# Reading a nanobody's interface through its mutations

The target was a gamma-butyrobetaine hydroxylase-like N-terminal domain-containing protein, or possibly one domain of it.

Target sequence: MTPTKIQLHKQSRQLELHFGPEQFVLSAEFLRVHSPSAEVKGHGPGQAVLQYGKRDVGIQRIERAGNYALKLVFDDGHETGIYTWDYLYQLGKQQASLWESYLTELHNAGKTRQANTSVVRLIDPAQ

Starting nanobody (VHH) sequence: EVQLVESGGRLVRTGGSLRLSCAASGRTIDDYAIGWFRQAPGKEREVVAAIMVIFGIIWHADFVKGRFTISRDNAKNTVYLQMNSLKPEDTAVYYCAAREFFSTDPSDYDYWGQGTQVTVSS

Predicted complex (target, then binder):
């Protein structure tokens, strides 16, 4: 199944996809935490790695990955996910349920969407 | 900014063949989705075929499948529409257009050529 429209919205951090009359808008965070890469899905059944702290992740660029997929390059450096047209369609159709499940998993693990990185403060030379 | 110039439209007989050219300048066609669109008198503009090189997408409307083929020549920065088995209902002004991401909807396209007239006689 080939999309009839692809649009990256960098400012709102969303990927818009049309498959004929069906239209999906997928946030960069949603795509990032459901990345099909081994770093996220693991190397076998039951080895998926919970992704957290990704609220502010954006899509830096989209690259071709063969004839039936895209590679999404995220601004947090994740670029190993190859999203087939069929997988993107599945994510679109199941977006609400997958998002609810993800939030529940975060809550149960005591994690958040917010990044918990230390802030590197720039020292004002006049100080 | 990409600029587009169509050429090759003319009068042909039913069953004939014609190749349209869309020469691009200002930017490489690799940067864009390029579509061929047509508009017959009294009708809305409709997509005929579209190509986006960087995503490997080649798309043809069902009403032209098997008869029309979109293709490109990157060295000439040109997109073609090969039109075979032409019918009187193919009579229209044909436009090429460009946008940053792939679409089959003419309202999404930002850059348009001037159009070239194709007339198919009975």
């Amino acid at each position: 199944m080939t999309p009839t429209k692809i649009q990256l919205h960098k400012q709102s951090r969303q990927l818009e996809l049309h498959f004929g009359p069906e239209q999906f808008v997928l946030s960069a965070e949603f795509l990032r935490v459901h990345s099909p890469s081994a770093e996220v899905k693991g190397h076998g059944p039951g080895q998926a790695v919970l992704q957290y702290g990704k609220r502010d992740v954006g899509i830096q660029r989209i690259e071709r990955a063969g004839n039936y997929a895209l590679k999404l390059v995220f601004d947090d450096g994740h670029e190993t996910g190859i999203y087939t047209w069929d997988y993107l369609y599945q994510l679109g159709k199941q977006q609400a349920s997958l998002w609810e499940s993800y939030l529940t998993e975060l809550h149960n693990a005591g994690k958040t969407r917010q990044a918990n990185t230390s802030v590197v403060r720039l020292i004002d030379p006049a100080q | 900014e990409v600029q587009l110039v169509e050429s090759g439209g003319r009068l042909v007989r039913t069953g004939g063949s014609l190749r349209l050219s869309c020469a691009a300048s200002g930017r490489t066609i690799d940067d864009y989705a390029i579509g061929w669109f047509r508009q017959a008198p009294g009708k809305e503009r409709e997509v005929v075929a579209a190509i986006m090189v960087i995503f490997g997408i080649i798309w043809h409307a069902d009403f032209v499948k098997g008869r029309f083929t979109i293709s490109r020549d990157n060295a000439k920065n040109t997109v073609y529409l090969q039109m075979n088995s032409l019918k009187p209902e193919d009579t229209a002004v044909y436009y090429c257009a460009a946008r940053e991401f792939f679409s089959t909807d003419p309202s999404d396209y930002d850059y348009w050529g001037q159009g070239t007239q194709v007339t198919v006689s009975s």

The site had two parts. The nanobody's CDR3 loop ran along the target strand from Thr4 to Gln7, with binder Phe102 and Thr104 making backbone hydrogen bonds to it. From CDR2, Phe55 rested on a hydrophobic patch formed by target Ile6, Ile62 and Leu70, with target Arg64 and Trp85 nearby.

All structures and binding outcomes here came from a structure prediction model, and none was measured. Numbering is sequential along each chain, without an antibody scheme. Mutations were always in the binder, and each variant was compared with its parent sequence, the best design up to that point.

## The strand pairing and the hydrophobic patch

Ser103→Pro + Thr104→Lys gave a much lower predicted affinity. In the parent, Ser103 grazed target Thr4 and Lys5, while Thr104 paired its backbone with target Thr4. The variant could not be placed reliably. Proline restricts backbone geometry and may have disturbed the pairing, although a new lysine near target Lys5 could also have been at fault.

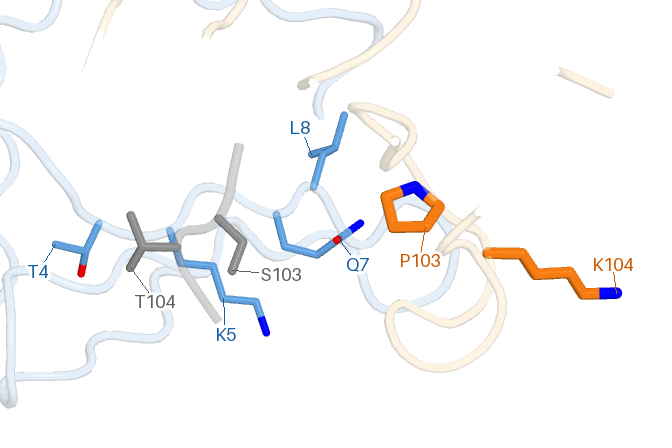
Ser103→Pro + Thr104→Lys overlaid on the parent's pose near target Thr4, Lys5 and Gln7, with old side chains gray, new ones orange and target residues blue. The close-ups each come from a single predicted structure, whose polar contacts are dashed; the text follows the consensus of the predictions, so the two can differ.

With Phe55→Trp + Ile57→Trp, predicted affinity was essentially unchanged, and the parent was kept. Trp55 retained target Ile62 and Leu70, lost Ile6, and reached Glu63 and Arg64, hydrogen bonding to the latter through its backbone. Ile57 had only skimmed target Ile6 and Trp85, whereas Trp57 lay against target Thr2 and Trp85 and bonded to the backbone of target Asn67. The larger rings reached farther for no net benefit.

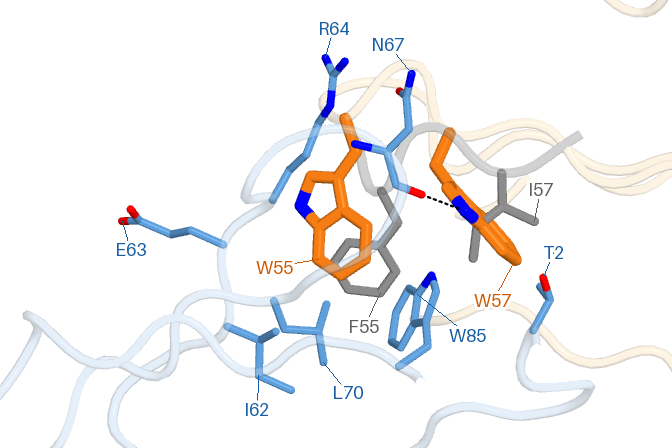
Phe55→Trp + Ile57→Trp among target Thr2, Ile62, Arg64, Asn67, Leu70 and Trp85.

Gly56→Trp + Phe102→Val sharply lowered predicted affinity. Gly56 had sat lightly by target Arg64, and Phe102 had leaned on target Thr4 while pairing with Ile6. No dependable pose remained. Either the added bulk in CDR2 or the lost ring in CDR3 could account for that.

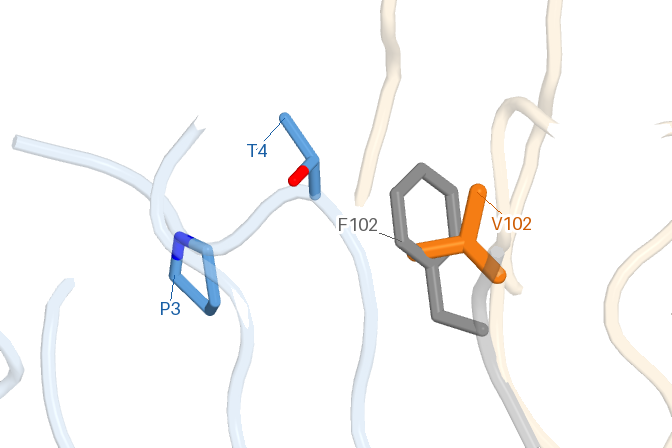
Phe102→Val overlaid on the parent's pose beside target Pro3 and Thr4.

Predicted affinity was also far lower for Ser103→Glu + Asp108→Glu. Asp108 had formed a salt bridge with target Lys5, with Ser103 close to the same residue. The mutation at 108 preserved the charge, while the one at 103 added both charge and length beside the strand. With the variant's placement uncertain, the contacts could not show which mattered.

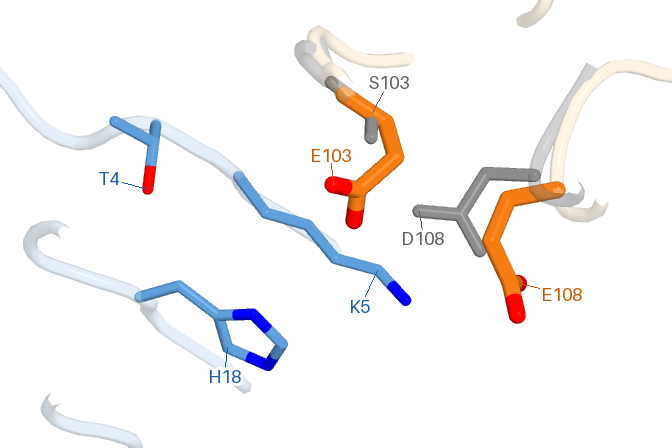
Ser103→Glu + Asp108→Glu overlaid on the parent's pose near target Thr4, Lys5 and His18.

Phe55→Leu + Ser103→Ile brought another large fall in predicted affinity, and the model found no convincing complex. Leucine offered the target's hydrophobic patch a smaller nonpolar side chain, while isoleucine put a branched one where serine had brushed target Thr4 and Lys5. This variant alone could not separate their effects.

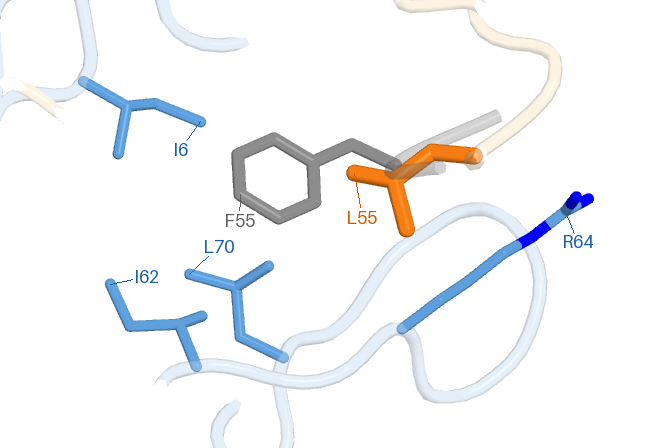
Phe55→Leu overlaid on the parent's pose with target Ile6, Ile62, Arg64 and Leu70.

For Ser103→Tyr + Thr104→Glu, predicted affinity was much lower. The pairing of Thr104 with target Thr4 gave way to an uncertain pose. Threonine favors an extended backbone, so replacing it, especially beside a bulky tyrosine, may have made that pairing harder to form.

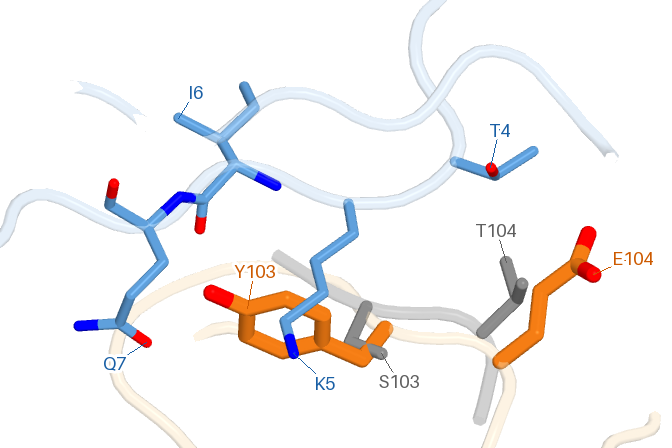
Ser103→Tyr + Thr104→Glu overlaid on the parent's pose along target Thr4, Lys5, Ile6 and Gln7.

Phe55→Ser + Phe101→Met left predicted affinity far below the parent's. Phe55 had covered the hydrophobic patch, and Phe101 had lain along target Ile6, Gln7 and Leu8. Removing both rings plausibly cost too much nonpolar contact, and the model could no longer settle on an arrangement.

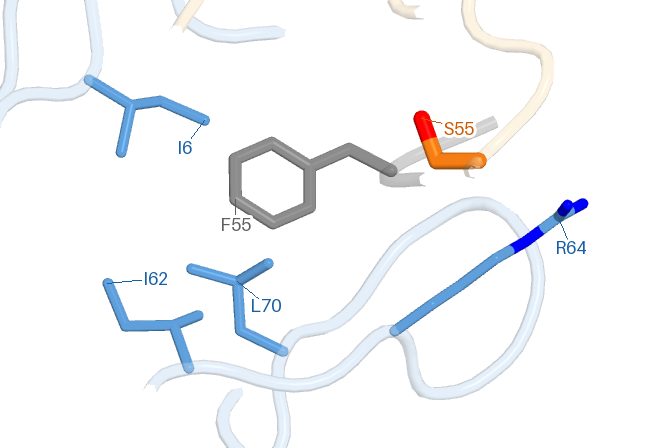
Phe55→Ser overlaid on the parent's pose with target Ile6, Ile62, Arg64 and Leu70.

Ile57→Val + Arg99→Val lowered predicted affinity steeply. Ile57 had been at the fringe of target Ile6 and Trp85, and Arg99 had hydrogen bonded to target Gln7. Valine's side chain cannot make that bond, but without a trustworthy pose the cause remained unclear.

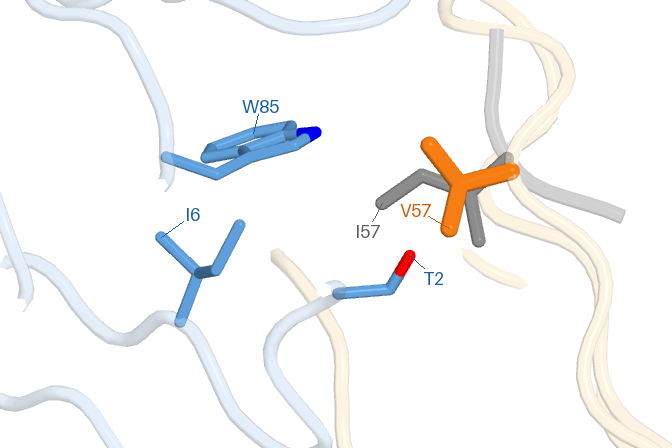
Ile57→Val near target Thr2, Ile6 and Trp85.

Val53→Ile + Phe55→Leu raised predicted affinity, and this variant became the parent sequence. Position 53 stayed in glancing contact with target Arg64. Leu55 kept target Ile62 and Leu70 but lost Ile6, so the contacts did not explain the gain. Because leucine was acceptable here, Ser103→Ile became the likelier culprit in the earlier Leu55 variant.

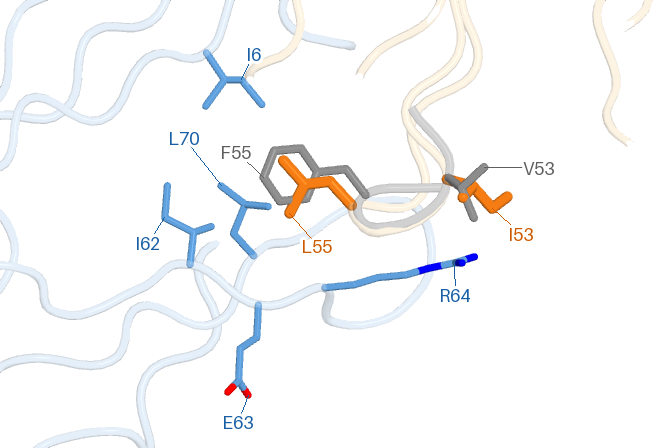
Val53→Ile + Phe55→Leu with target Ile6, Ile62, Glu63, Arg64 and Leu70.

## The CDR2 turn and the middle of CDR3

Against this new parent, Gly56→Ser + Phe102→Gln had a much lower predicted affinity. Gly56 had skirted target Arg64 and Asn67, and Phe102 had held to target Thr4 and Ile6, but the variant had no well-defined position. Polar glutamine may have been a poor substitute for the ring, or the turn may have needed glycine's flexibility.

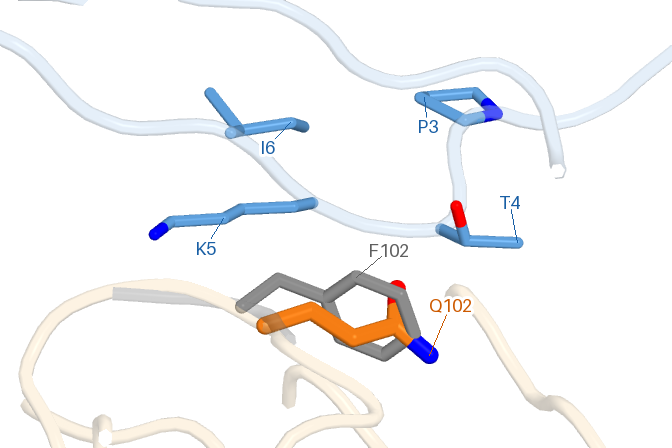
Phe102→Gln beside target Pro3, Thr4, Lys5 and Ile6.

Ile54→Tyr + Thr104→Trp cut predicted affinity heavily. Ile54 had made only faint contact with target Arg64. Thr104, however, now nestled against target Thr4 and hydrogen bonded to its backbone in addition to the main-chain pairing. Tryptophan probably could not reproduce that compact fit, though no reliable pose was available to confirm it.

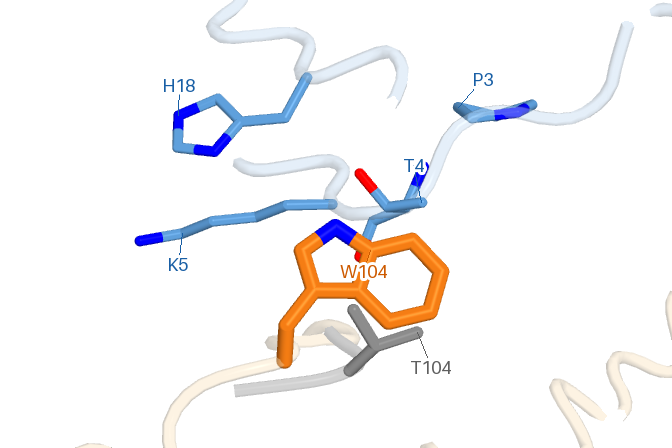
Thr104→Trp overlaid on the parent's pose near target Pro3, Thr4, Lys5 and His18.

With Phe102→Ile + Asp108→Gly, predicted affinity was again far lower, and the complex was poorly defined. One mutation removed the ring beside target Thr4, and the other removed the acidic partner of target Lys5. Either loss could have loosened the hold on the strand.

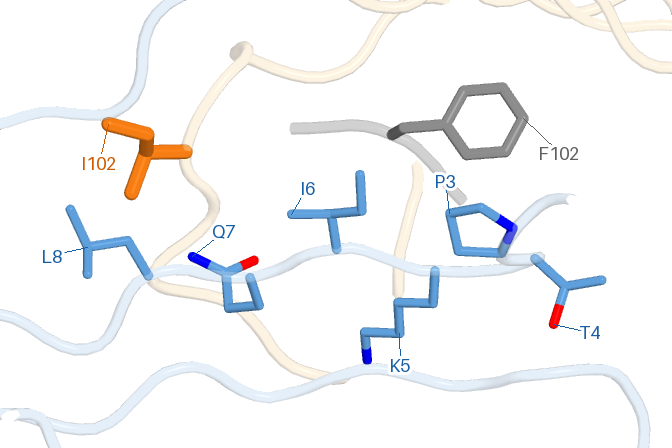
Phe102→Ile overlaid on the parent's pose along target Pro3 through Leu8.

Gly56→Asp + Thr104→Ser also gave a much lower predicted affinity. An aspartate near target Arg64 might look attractive, and serine keeps threonine's hydroxyl, yet no credible pose emerged. The threonine methyl may have mattered against target Thr4, or the turn may have resisted a side chain at 56.

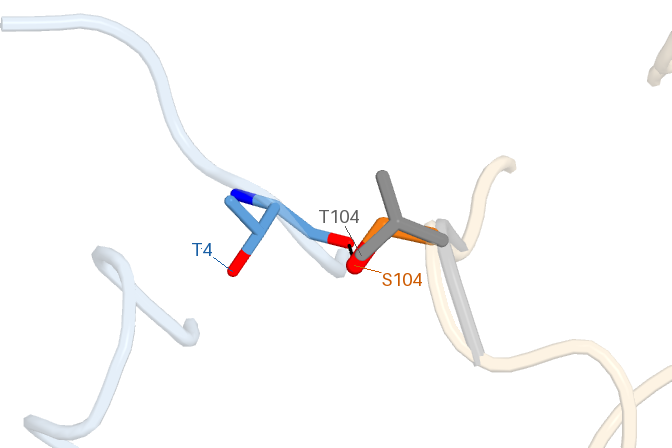
Thr104→Ser beside target Thr4.

Predicted affinity was lower for Ile53→Glu + Gly56→Tyr, though less drastically. Glu53 gave up the light contact with target Arg64. Tyr56 hydrogen bonded to that arginine and lay against target Arg64, Gly66 and Asn67, where glycine had offered little. These additions apparently did not repay the cost of losing glycine, placing a charge at 53, or both.

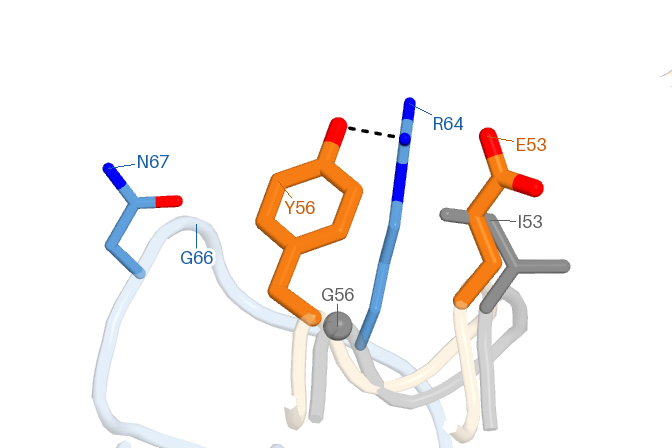
Ile53→Glu + Gly56→Tyr near target Arg64, Gly66 and Asn67.

Ile54→Ser + Ile57→Val made predicted affinity much higher, and both mutations were carried forward. Locally, little changed: position 54 still grazed target Arg64, and position 57 still rested on target Trp85. Elsewhere, binder Leu55 and Phe102 both gained packing against target Ile6, while Ser103 eased away from target Lys5. The smaller side chains may have let the loops settle more closely around target Ile6.

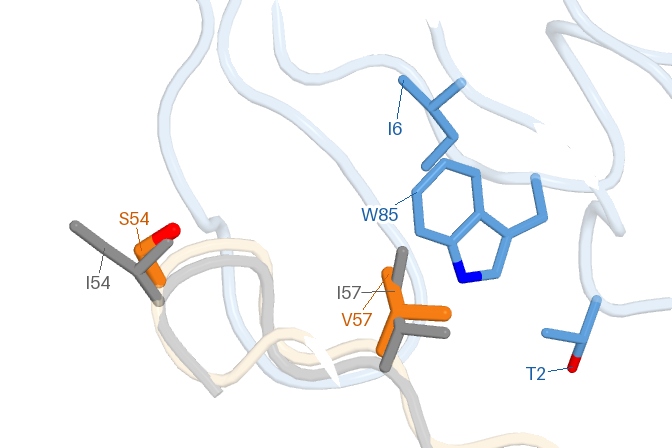
Ile54→Ser + Ile57→Val with target Thr2, Ile6 and Trp85.

## Around target Lys5 and Ile6

Arg99→Val + Asp108→Glu produced a much higher predicted affinity and became the next parent sequence. Arg99 had hydrogen bonded to target Gln7, but it also held a positive charge near target Lys5. Val99 made no lasting target contact. Glu108 kept the salt bridge to target Lys5 and now packed against it too, as did binder Phe101 and Phe102. Meanwhile, Leu55 lost contact with target Glu63, and Phe101 with target Leu8.

Relief of charge repulsion and a snugger fit around the lysine were plausible reasons, but context mattered. Glu108 had earlier fared badly alongside Glu103. Val57 and Val99, now both present, had together sharply lowered the starting design's predicted affinity, a reversal the contacts did not explain.

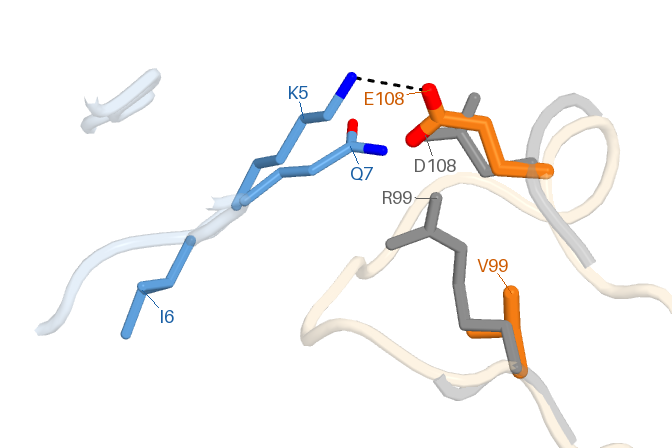
Arg99→Val + Asp108→Glu beside target Lys5, Ile6 and Gln7.

Leu55→Val + Ser103→Trp sent predicted affinity far lower. Leu55 had spanned target Ile6, Ile62 and Leu70, and Ser103 had sat lightly by target Thr4 and Lys5. The variant's placement was unresolved. Valine may have been too short for the patch, or tryptophan too large beside the strand.

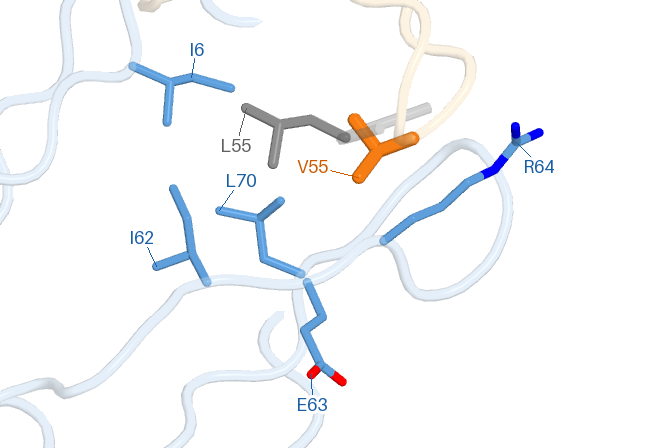
Leu55→Val overlaid on the parent's pose with target Ile6, Ile62, Glu63, Arg64 and Leu70.

## The whole interface

The best design carried Val53→Ile + Ile54→Ser + Phe55→Leu + Ile57→Val + Arg99→Val + Asp108→Glu. Its predicted affinity was much higher than the starting nanobody's, and its interface was modelled with confidence.

Final sequence: EVQLVESGGRLVRTGGSLRLSCAASGRTIDDYAIGWFRQAPGKEREVVAAIMISLGVIWHADFVKGRFTISRDNAKNTVYLQMNSLKPEDTAVYYCAAVEFFSTDPSEYDYWGQGTQVTVSS

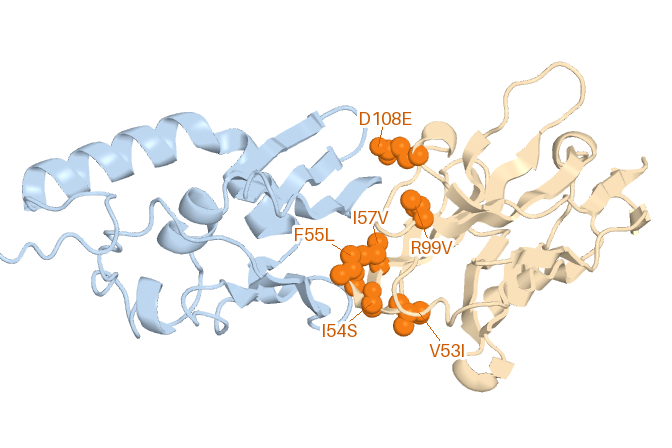
The whole final complex, with the target pale blue, the binder pale orange and side chains that differ from the start as orange spheres.

The predictions favored a binder that paired its backbone with the target's N-terminal strand, through an aromatic Phe102 at target Ile6 and a compact Thr104 at target Thr4, with a small Ser103 between them. Binder Phe101 covered target Lys5 and Gln7, and binder Trp59 covered target Thr2 and Thr4. Around target Lys5, the preferred combination was an acidic Glu108 and an uncharged Val99, at least once CDR2 had changed.

In CDR2, the predictions favored moderate size: hydrophobic Leu55 across target Ile6, Ile62 and Leu70, Val57 against target Trp85, and a small Ser54, whose backbone paired with target Arg64 in the final model. Position 53 stayed nonpolar, and position 56 stayed glycine.

They argued against enlarging Ser103, replacing Gly56, Phe102 or Thr104, shrinking position 55 below leucine, or removing the acid at 108. Every mutation was tested with a partner, so these preferences are best read as a set: keep the strand pairing, cover the hydrophobic patch, and give target Lys5 an acidic partner with no competing positive charge.